# A nanobody against translation factor Sui1

The starting design is a 115-residue nanobody that meets its target, protein translation factor Sui1, through a short stretch of its CDR3 loop. All structures and binding outcomes described here come from computational prediction, not from measurement.

Target sequence: MSAIQNFNTVDPFADTGDDDAQPLNNIHIRIQQRNGRKTLTTVQGLPREFDQKRILRALKKDFACNGTIVKDDDLGEVIQLQGDQRIKVMEFLTQQLGLQKKNIKIHGF

Starting design: QLQLVESGGGLVQAGGSMRLSCAASPNVWIILYGWHRQAPGKQRELVAKIEGDITQNADSVKGRFTISRDNTKNTVYLQMNSLKVEDTAVYYCAADAKWYKGAYWGQGTQVTVSS

Co-folded model of the target and the binder:
Amino acid sequence: MSAIQNFNTVDPFADTGDDDAQPLNNIHIRIQQRNGRKTLTTVQGLPREFDQKRILRALKKDFACNGTIVKDDDLGEVIQLQGDQRIKVMEFLTQQLGLQKKNIKIHGF
Amino acid sequence: QLQLVESGGGLVQAGGSMRLSCAASPNVWIILYGWHRQAPGKQRELVAKIEGDITQNADSVKGRFTISRDNTKNTVYLQMNSLKVEDTAVYYCAADAKWYKGAYWGQGTQVTVSS
Repeated sequence: MSAIQNFNTVDPFADTGDDDAQPLNNIHIRIQQRNGRKTLTTVQGLPREFDQKRILRALKKDFACNGTIVKDDDLGEVIQLQGDQRIKVMEFLTQQLGLQKKNIKIHGF
Repeated sequence: QLQLVESGGGLVQAGGSMRLSCAASPNVWIILYGWHRQAPGKQRELVAKIEGDITQNADSVKGRFTISRDNTKNTVYLQMNSLKVEDTAVYYCAADAKWYKGAYWGQGTQVTVSS
């Protein structure tokens, strides 16, 4: 009995990732202060093809910070990280996710 | 956006050999590559897959086809030996990438084996 033979050889759901790619908007990395003391970094506009929960888990571990995903009716899913993580986020997006710098805007510099 | 581009297909005589390539871009961590094929009028079937260094082949190609990968080029290969007319199909590359949801597919490359 081979598990390979149970692998779906025809996947009617799966197209190439090209069809599901986010074609338009830039990814925005922002600083936000809450109560004048606490700094948050937000990441908005990650394409839907990415696994944001897995990405958040990696960011929290690699940056040694807390973080969460907030769903906004207007902005979609937004990653929030404690501290000023803007540079580290940019490096992760370009190096790990293969995103191009031209599609990423860092605000507050 | 992750893209897979197959190459190396074409016409080959029965008993011959051919190597297919599939390059992934951008250069990201691919967990699993697979080669699938679809003959005219048939459903797409898995031919071979590789995860890390572990490979598995379908029974129909066992001993004849070898999947391998070169992580420095983000590329997977399918070496096809002792080709049969029955191997005629469009061959598709598929990949699961670490940070992406679901599987991604190439557009396919035609392999035609003539007797």

Residues are numbered sequentially along each chain, without an antibody numbering scheme. The backbones of binder K98, W99 and K101 form hydrogen bonds with target R54, D51 and E49, respectively. Binder W99 lies in a largely nonpolar pocket formed by the target's helical residues R54, I55, A58, F92, Q96 and L97. Beside it, binder Y100 and K101 rest along the target loop from E49 to D51.

Each design is compared with its parent, the best design up to that point.

## CDR3 along the target's loop and helices

The first design changes Y to F at position 104, and the model reports essentially unaltered binding. Either ring only grazes target E49, although the pose shifts, so the hydroxyl appears dispensable. The starting design remains the parent.

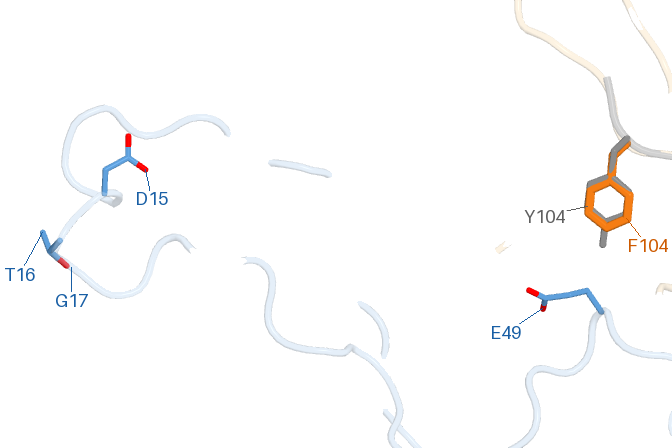
Y to F at position 104 near target D15, T16, G17 and E49, with the old side chain gray, the new one orange and target residues blue. These views use one predicted model apiece and draw its polar contacts as dashes; some don't hold up in repeat predictions, and the text doesn't count them.

Per the model, binding moves downward after a change of Y to D at position 104. The light touch on target E49 gives way to a complex that cannot be placed reliably. A carboxylate may be unwelcome near the target's acidic D15, D18 and E49, where either neutral ring is tolerated.

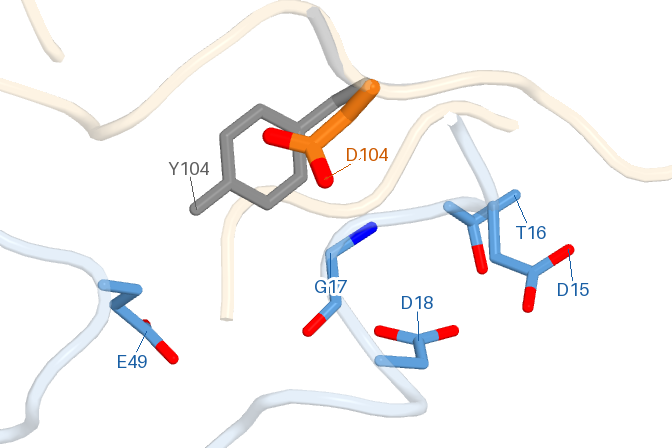
Y to D at position 104, laid onto the parent's pose, with target D15, T16, G17, D18 and E49.

If the binder changes K to E at position 101, its complex is expected to form less readily. The lysine lies against target F50 and D51 while its backbone pairs with E49; the glutamate design has no dependable pose. Reversing the charge between two target acids plausibly turns attraction into repulsion.

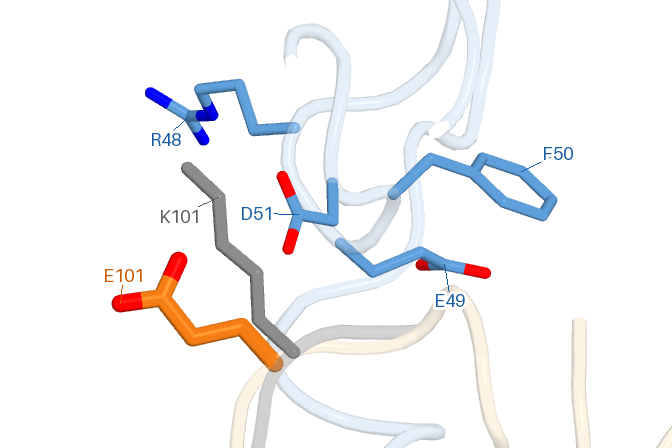
K to E at position 101, laid onto the parent's pose, with target R48, E49, F50 and D51.

In comparison to the parent, the design carrying Y to V at position 100 shows a loss of predicted affinity. Tyrosine covers target E49 and F50, whereas valine leaves the binder's placement uncertain. A short, branched side chain probably cannot replace the ring's broad face.

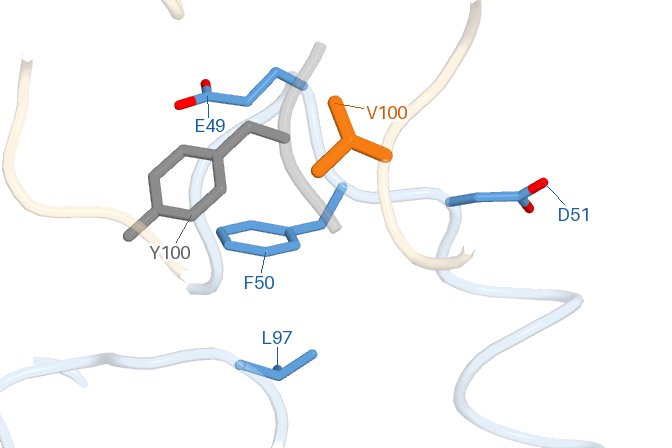
Y to V at position 100, with target E49, F50, D51 and L97.

The binder next changes W to M at position 99, and its computed affinity falls. Tryptophan spans the target pocket from I55 to F92 and L97, and without it no convincing pose emerges. Methionine is also nonpolar, which suggests that shape and rigidity matter here too. None of these changes is kept.

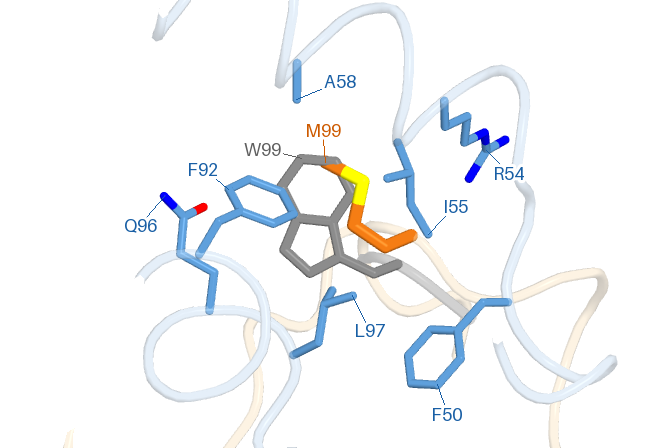
W to M at position 99, with target F50, R54, I55, A58, F92, Q96 and L97.

## CDR1 and CDR3 around the end of a target helix

For W to P at position 29, the model predicts greatly improved binding. The tryptophan in CDR1 has no steady target contact, but proline settles against target Q96, the pose shifts, and binder V28 gains contact with target L97. Proline's compact ring and restricted backbone may shape CDR1 for a closer approach to the helix. This design becomes the parent.

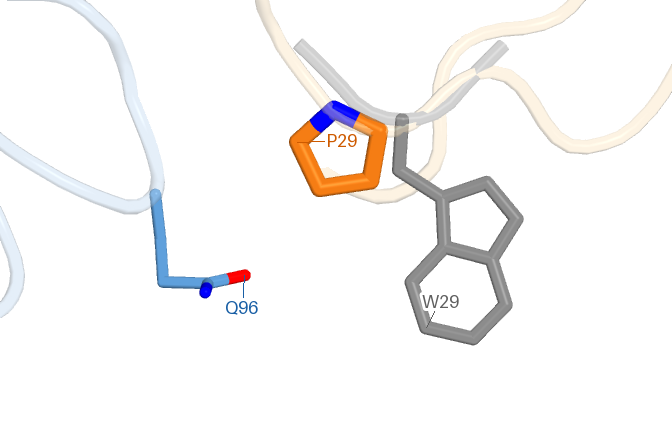
W to P at position 29, with target Q96.

Modelled binding moves downward from this new parent after Y to M at position 100. Methionine still touches target E49 and F50, but loses the hydrogen bond that tyrosine now makes to the backbone of target L97. Either that bond or the missing ring could account for the decline.

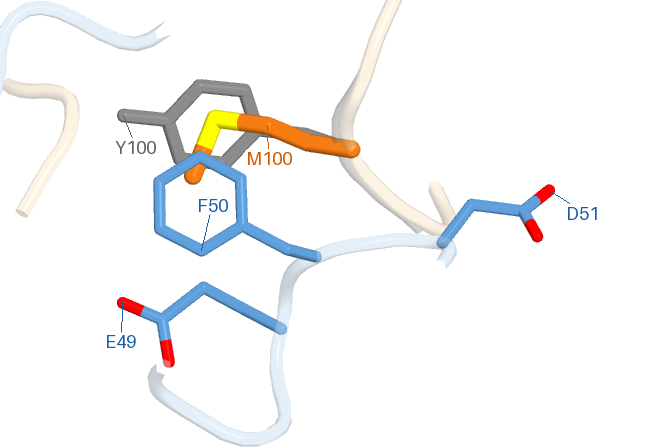
Y to M at position 100, with the parent laid onto the new pose beside target E49, F50 and D51.

If the binder takes both P to A at position 26 and Y to L at position 104, the complex is predicted to form less readily. Binder P26 sits against target G98, which alanine scarcely reaches, and leucine gives up the faint contact with target E49. Both sites lose some contact, so neither change can be blamed alone.

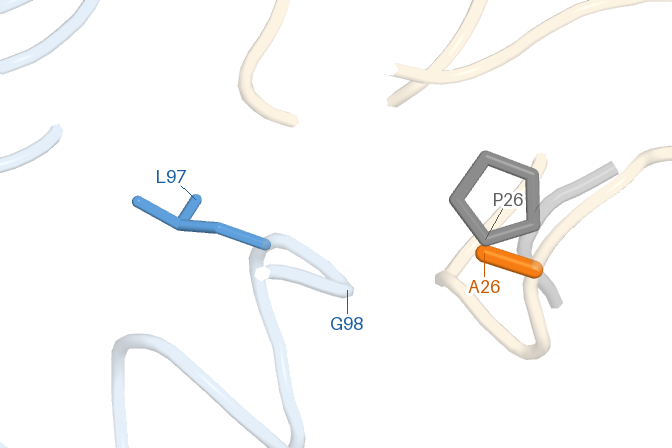
P to A at position 26, with target L97 and G98.

Compared with the parent, the design carrying Y to F at position 100 shows about the same predicted affinity. Phenylalanine keeps the contacts with target E49 and F50 but cannot bond to the L97 backbone. Since methionine lacks the same bond and fares worse, the aromatic ring seems to matter more than the hydroxyl. The parent keeps Y100.

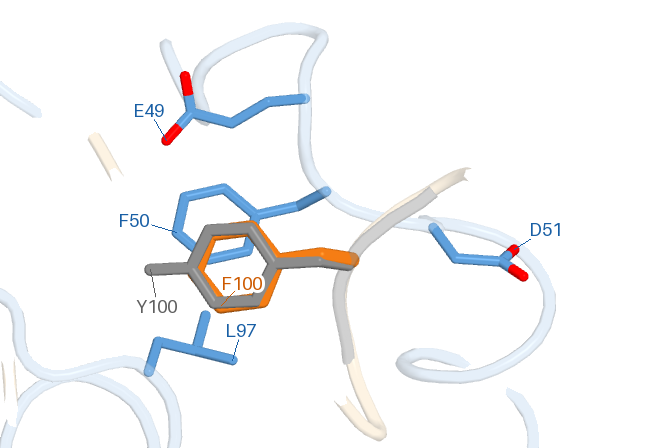
Y to F at position 100, with target E49, F50, D51 and L97.

## The helical pocket and its rim

With a change of K to Y at position 98, computed affinity falls sharply. The backbone hydrogen bond to target R54 survives, and tyrosine adds contact with that arginine. However, target Q96 loses both its contact with binder P29 and the hydrogen bond it has with binder W99 in the parent. The local gain appears to disturb the fit nearby.

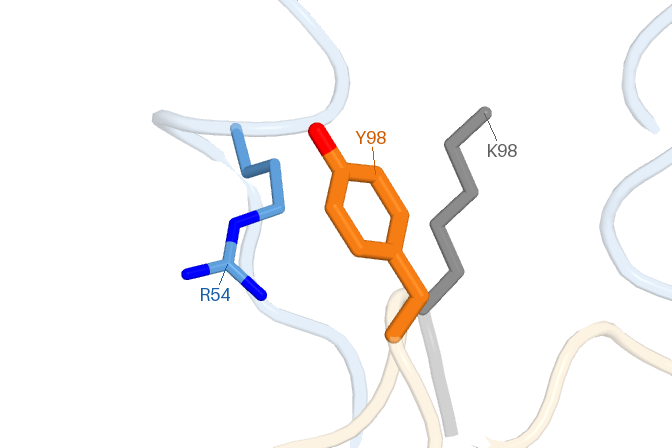
K to Y at position 98, with target R54.

For P to Q at position 26 together with W to Q at position 99, the model reports severely impaired binding. In the parent these residues contact target G98 and the pocket, respectively; the new design has no reliable placement. A polar amide should suit that pocket poorly, though its effect cannot be separated from the loss of proline.

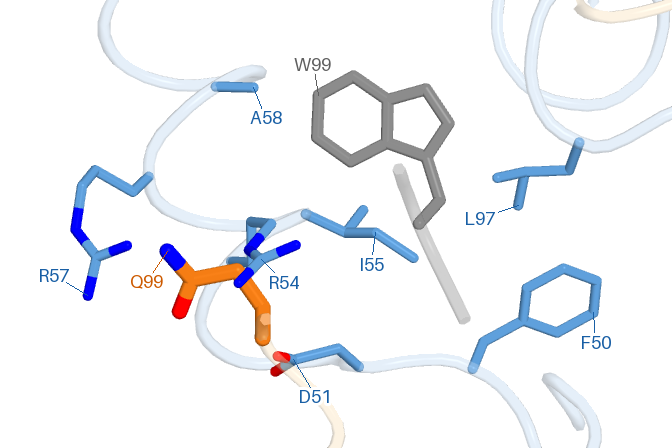
W to Q at position 99, laid onto the parent's pose, with target F50, D51, R54, I55, R57, A58 and L97.

Per the model, binding moves upward after W to F at position 99. Phenylalanine touches the same pocket residues and keeps the backbone pairing with target D51, while the side-chain hydrogen bond to target Q96 disappears and the pose shifts. The smaller ring may seat more comfortably while retaining the flat, rigid shape that methionine lacks. This design, with P29 and F99, becomes the parent.

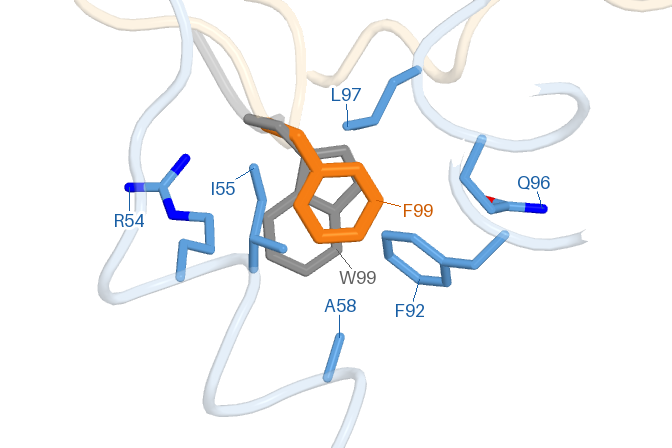
W to F at position 99, with the parent laid onto the new pose among target R54, I55, A58, F92, Q96 and L97.

If the binder changes P to T at position 29, the complex is expected to form less readily. Threonine only brushes target Q96, where proline sits closely, and the pose moves. Proline therefore seems to offer more than relief from tryptophan's bulk, perhaps by restraining the loop.

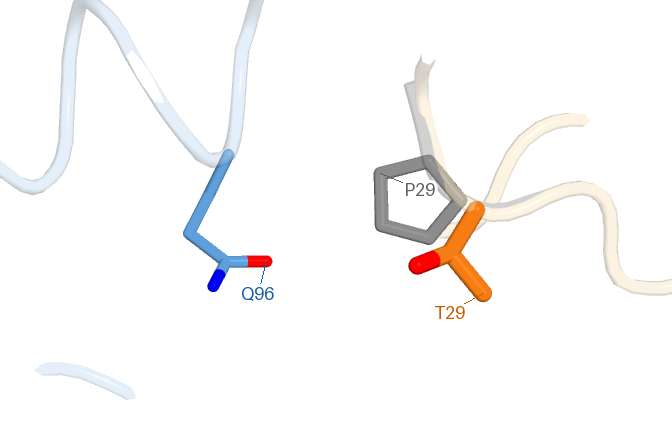
P to T at position 29, with target Q96.

Relative to the parent, the design carrying K to E at position 98 and Y to V at position 100 shows a large loss of predicted affinity. The backbone bond to target R54 and the contacts with target E49 and F50 persist in a shifted pose, but the bond to target L97 is gone. Valine is also unfavorable in the starting design, so it probably contributes; the glutamate's share is unknown.

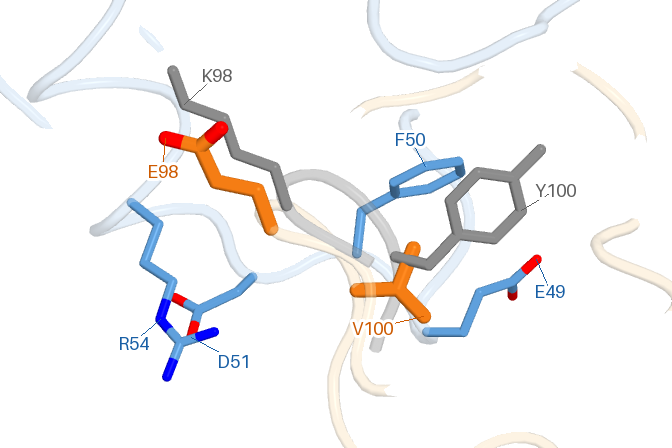
K to E at position 98 and Y to V at position 100, with the parent laid onto the new pose beside target E49, F50, D51 and R54.

## CDR2 and the base of CDR3

The binder changes N to Y at position 57, and its computed affinity holds about steady. The pose shifts, but neither side chain at this CDR2 position makes lasting contact with the target. The parent stays as it is.

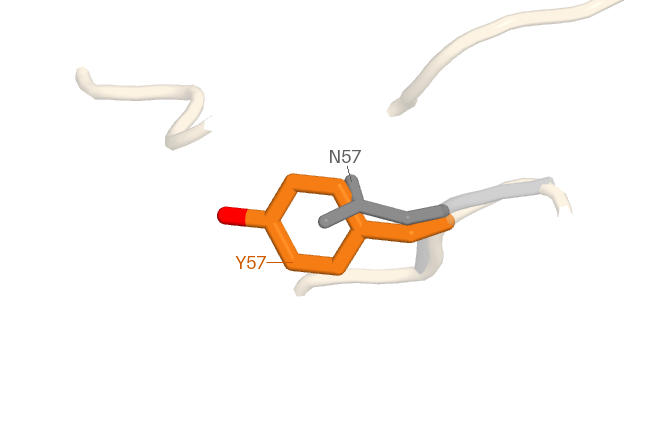
N to Y at position 57, with no target residue near enough to be drawn.

For N to Y at position 57 combined with D to K at position 96, the model predicts improved binding. Binder Y57 still has no steady partner. Binder K96, unlike the aspartate, hydrogen-bonds to the backbone of target P12 and lies against target F13. As the pose shifts, binder L32 meets target P12 and F13, and binder H36 bonds to target D11.

Because the change at position 57 does little alone, the gain most likely comes from the lysine. Its long chain can line an aromatic ring, and its positive charge may suit this acidic target loop. Both changes are kept.

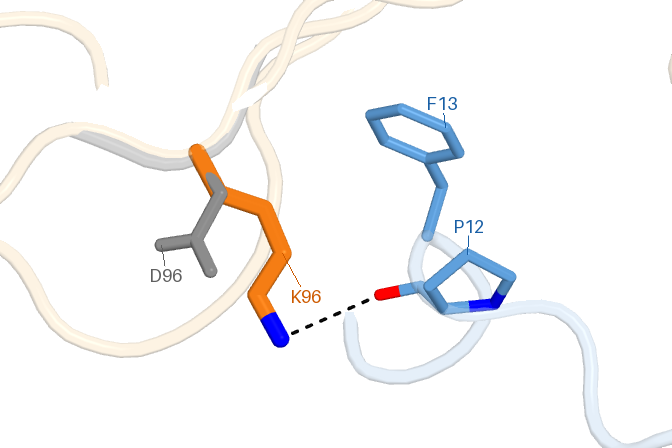
D to K at position 96, with the parent laid onto the new pose beside target P12 and F13.

## The whole interface

The best design carries W to P at position 29, N to Y at position 57, D to K at position 96 and W to F at position 99. Its predicted binding is far better than that of the starting design, and its interface is modelled with confidence.

Final design: QLQLVESGGGLVQAGGSMRLSCAASPNVPIILYGWHRQAPGKQRELVAKIEGDITQYADSVKGRFTISRDNTKNTVYLQMNSLKVEDTAVYYCAAKAKFYKGAYWGQGTQVTVSS

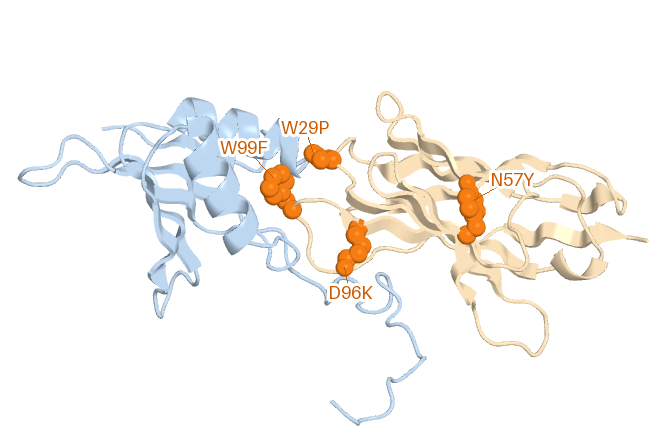
The whole final complex, with the target pale blue, the binder pale orange and side chains that differ from the start as orange spheres.

The predictions favor a binder whose CDR3 backbone bonds to target E49, D51 and R54 while presenting two aromatic rings. At binder position 99, phenylalanine suits the helical pocket best among the residues tried. At position 100, either tyrosine or phenylalanine serves. Lysines are favored on both sides, at positions 98 and 101. In CDR1, proline is preferred at position 29, and with V28 and P26 it covers target Q96 to G98.

They also favor lysine at binder position 96, where it joins binder L32, H36, L46, A94, A103 and W105 around target F13. The backbone of binder A103 holds the same target loop at D15 and G17. Position 57 appears to matter little.

The changes to avoid, by these predictions, are acidic residues at binder positions 96, 101 and 104, nonaromatic residues at 99 and 100, tyrosine at 98, and tryptophan or threonine at 29.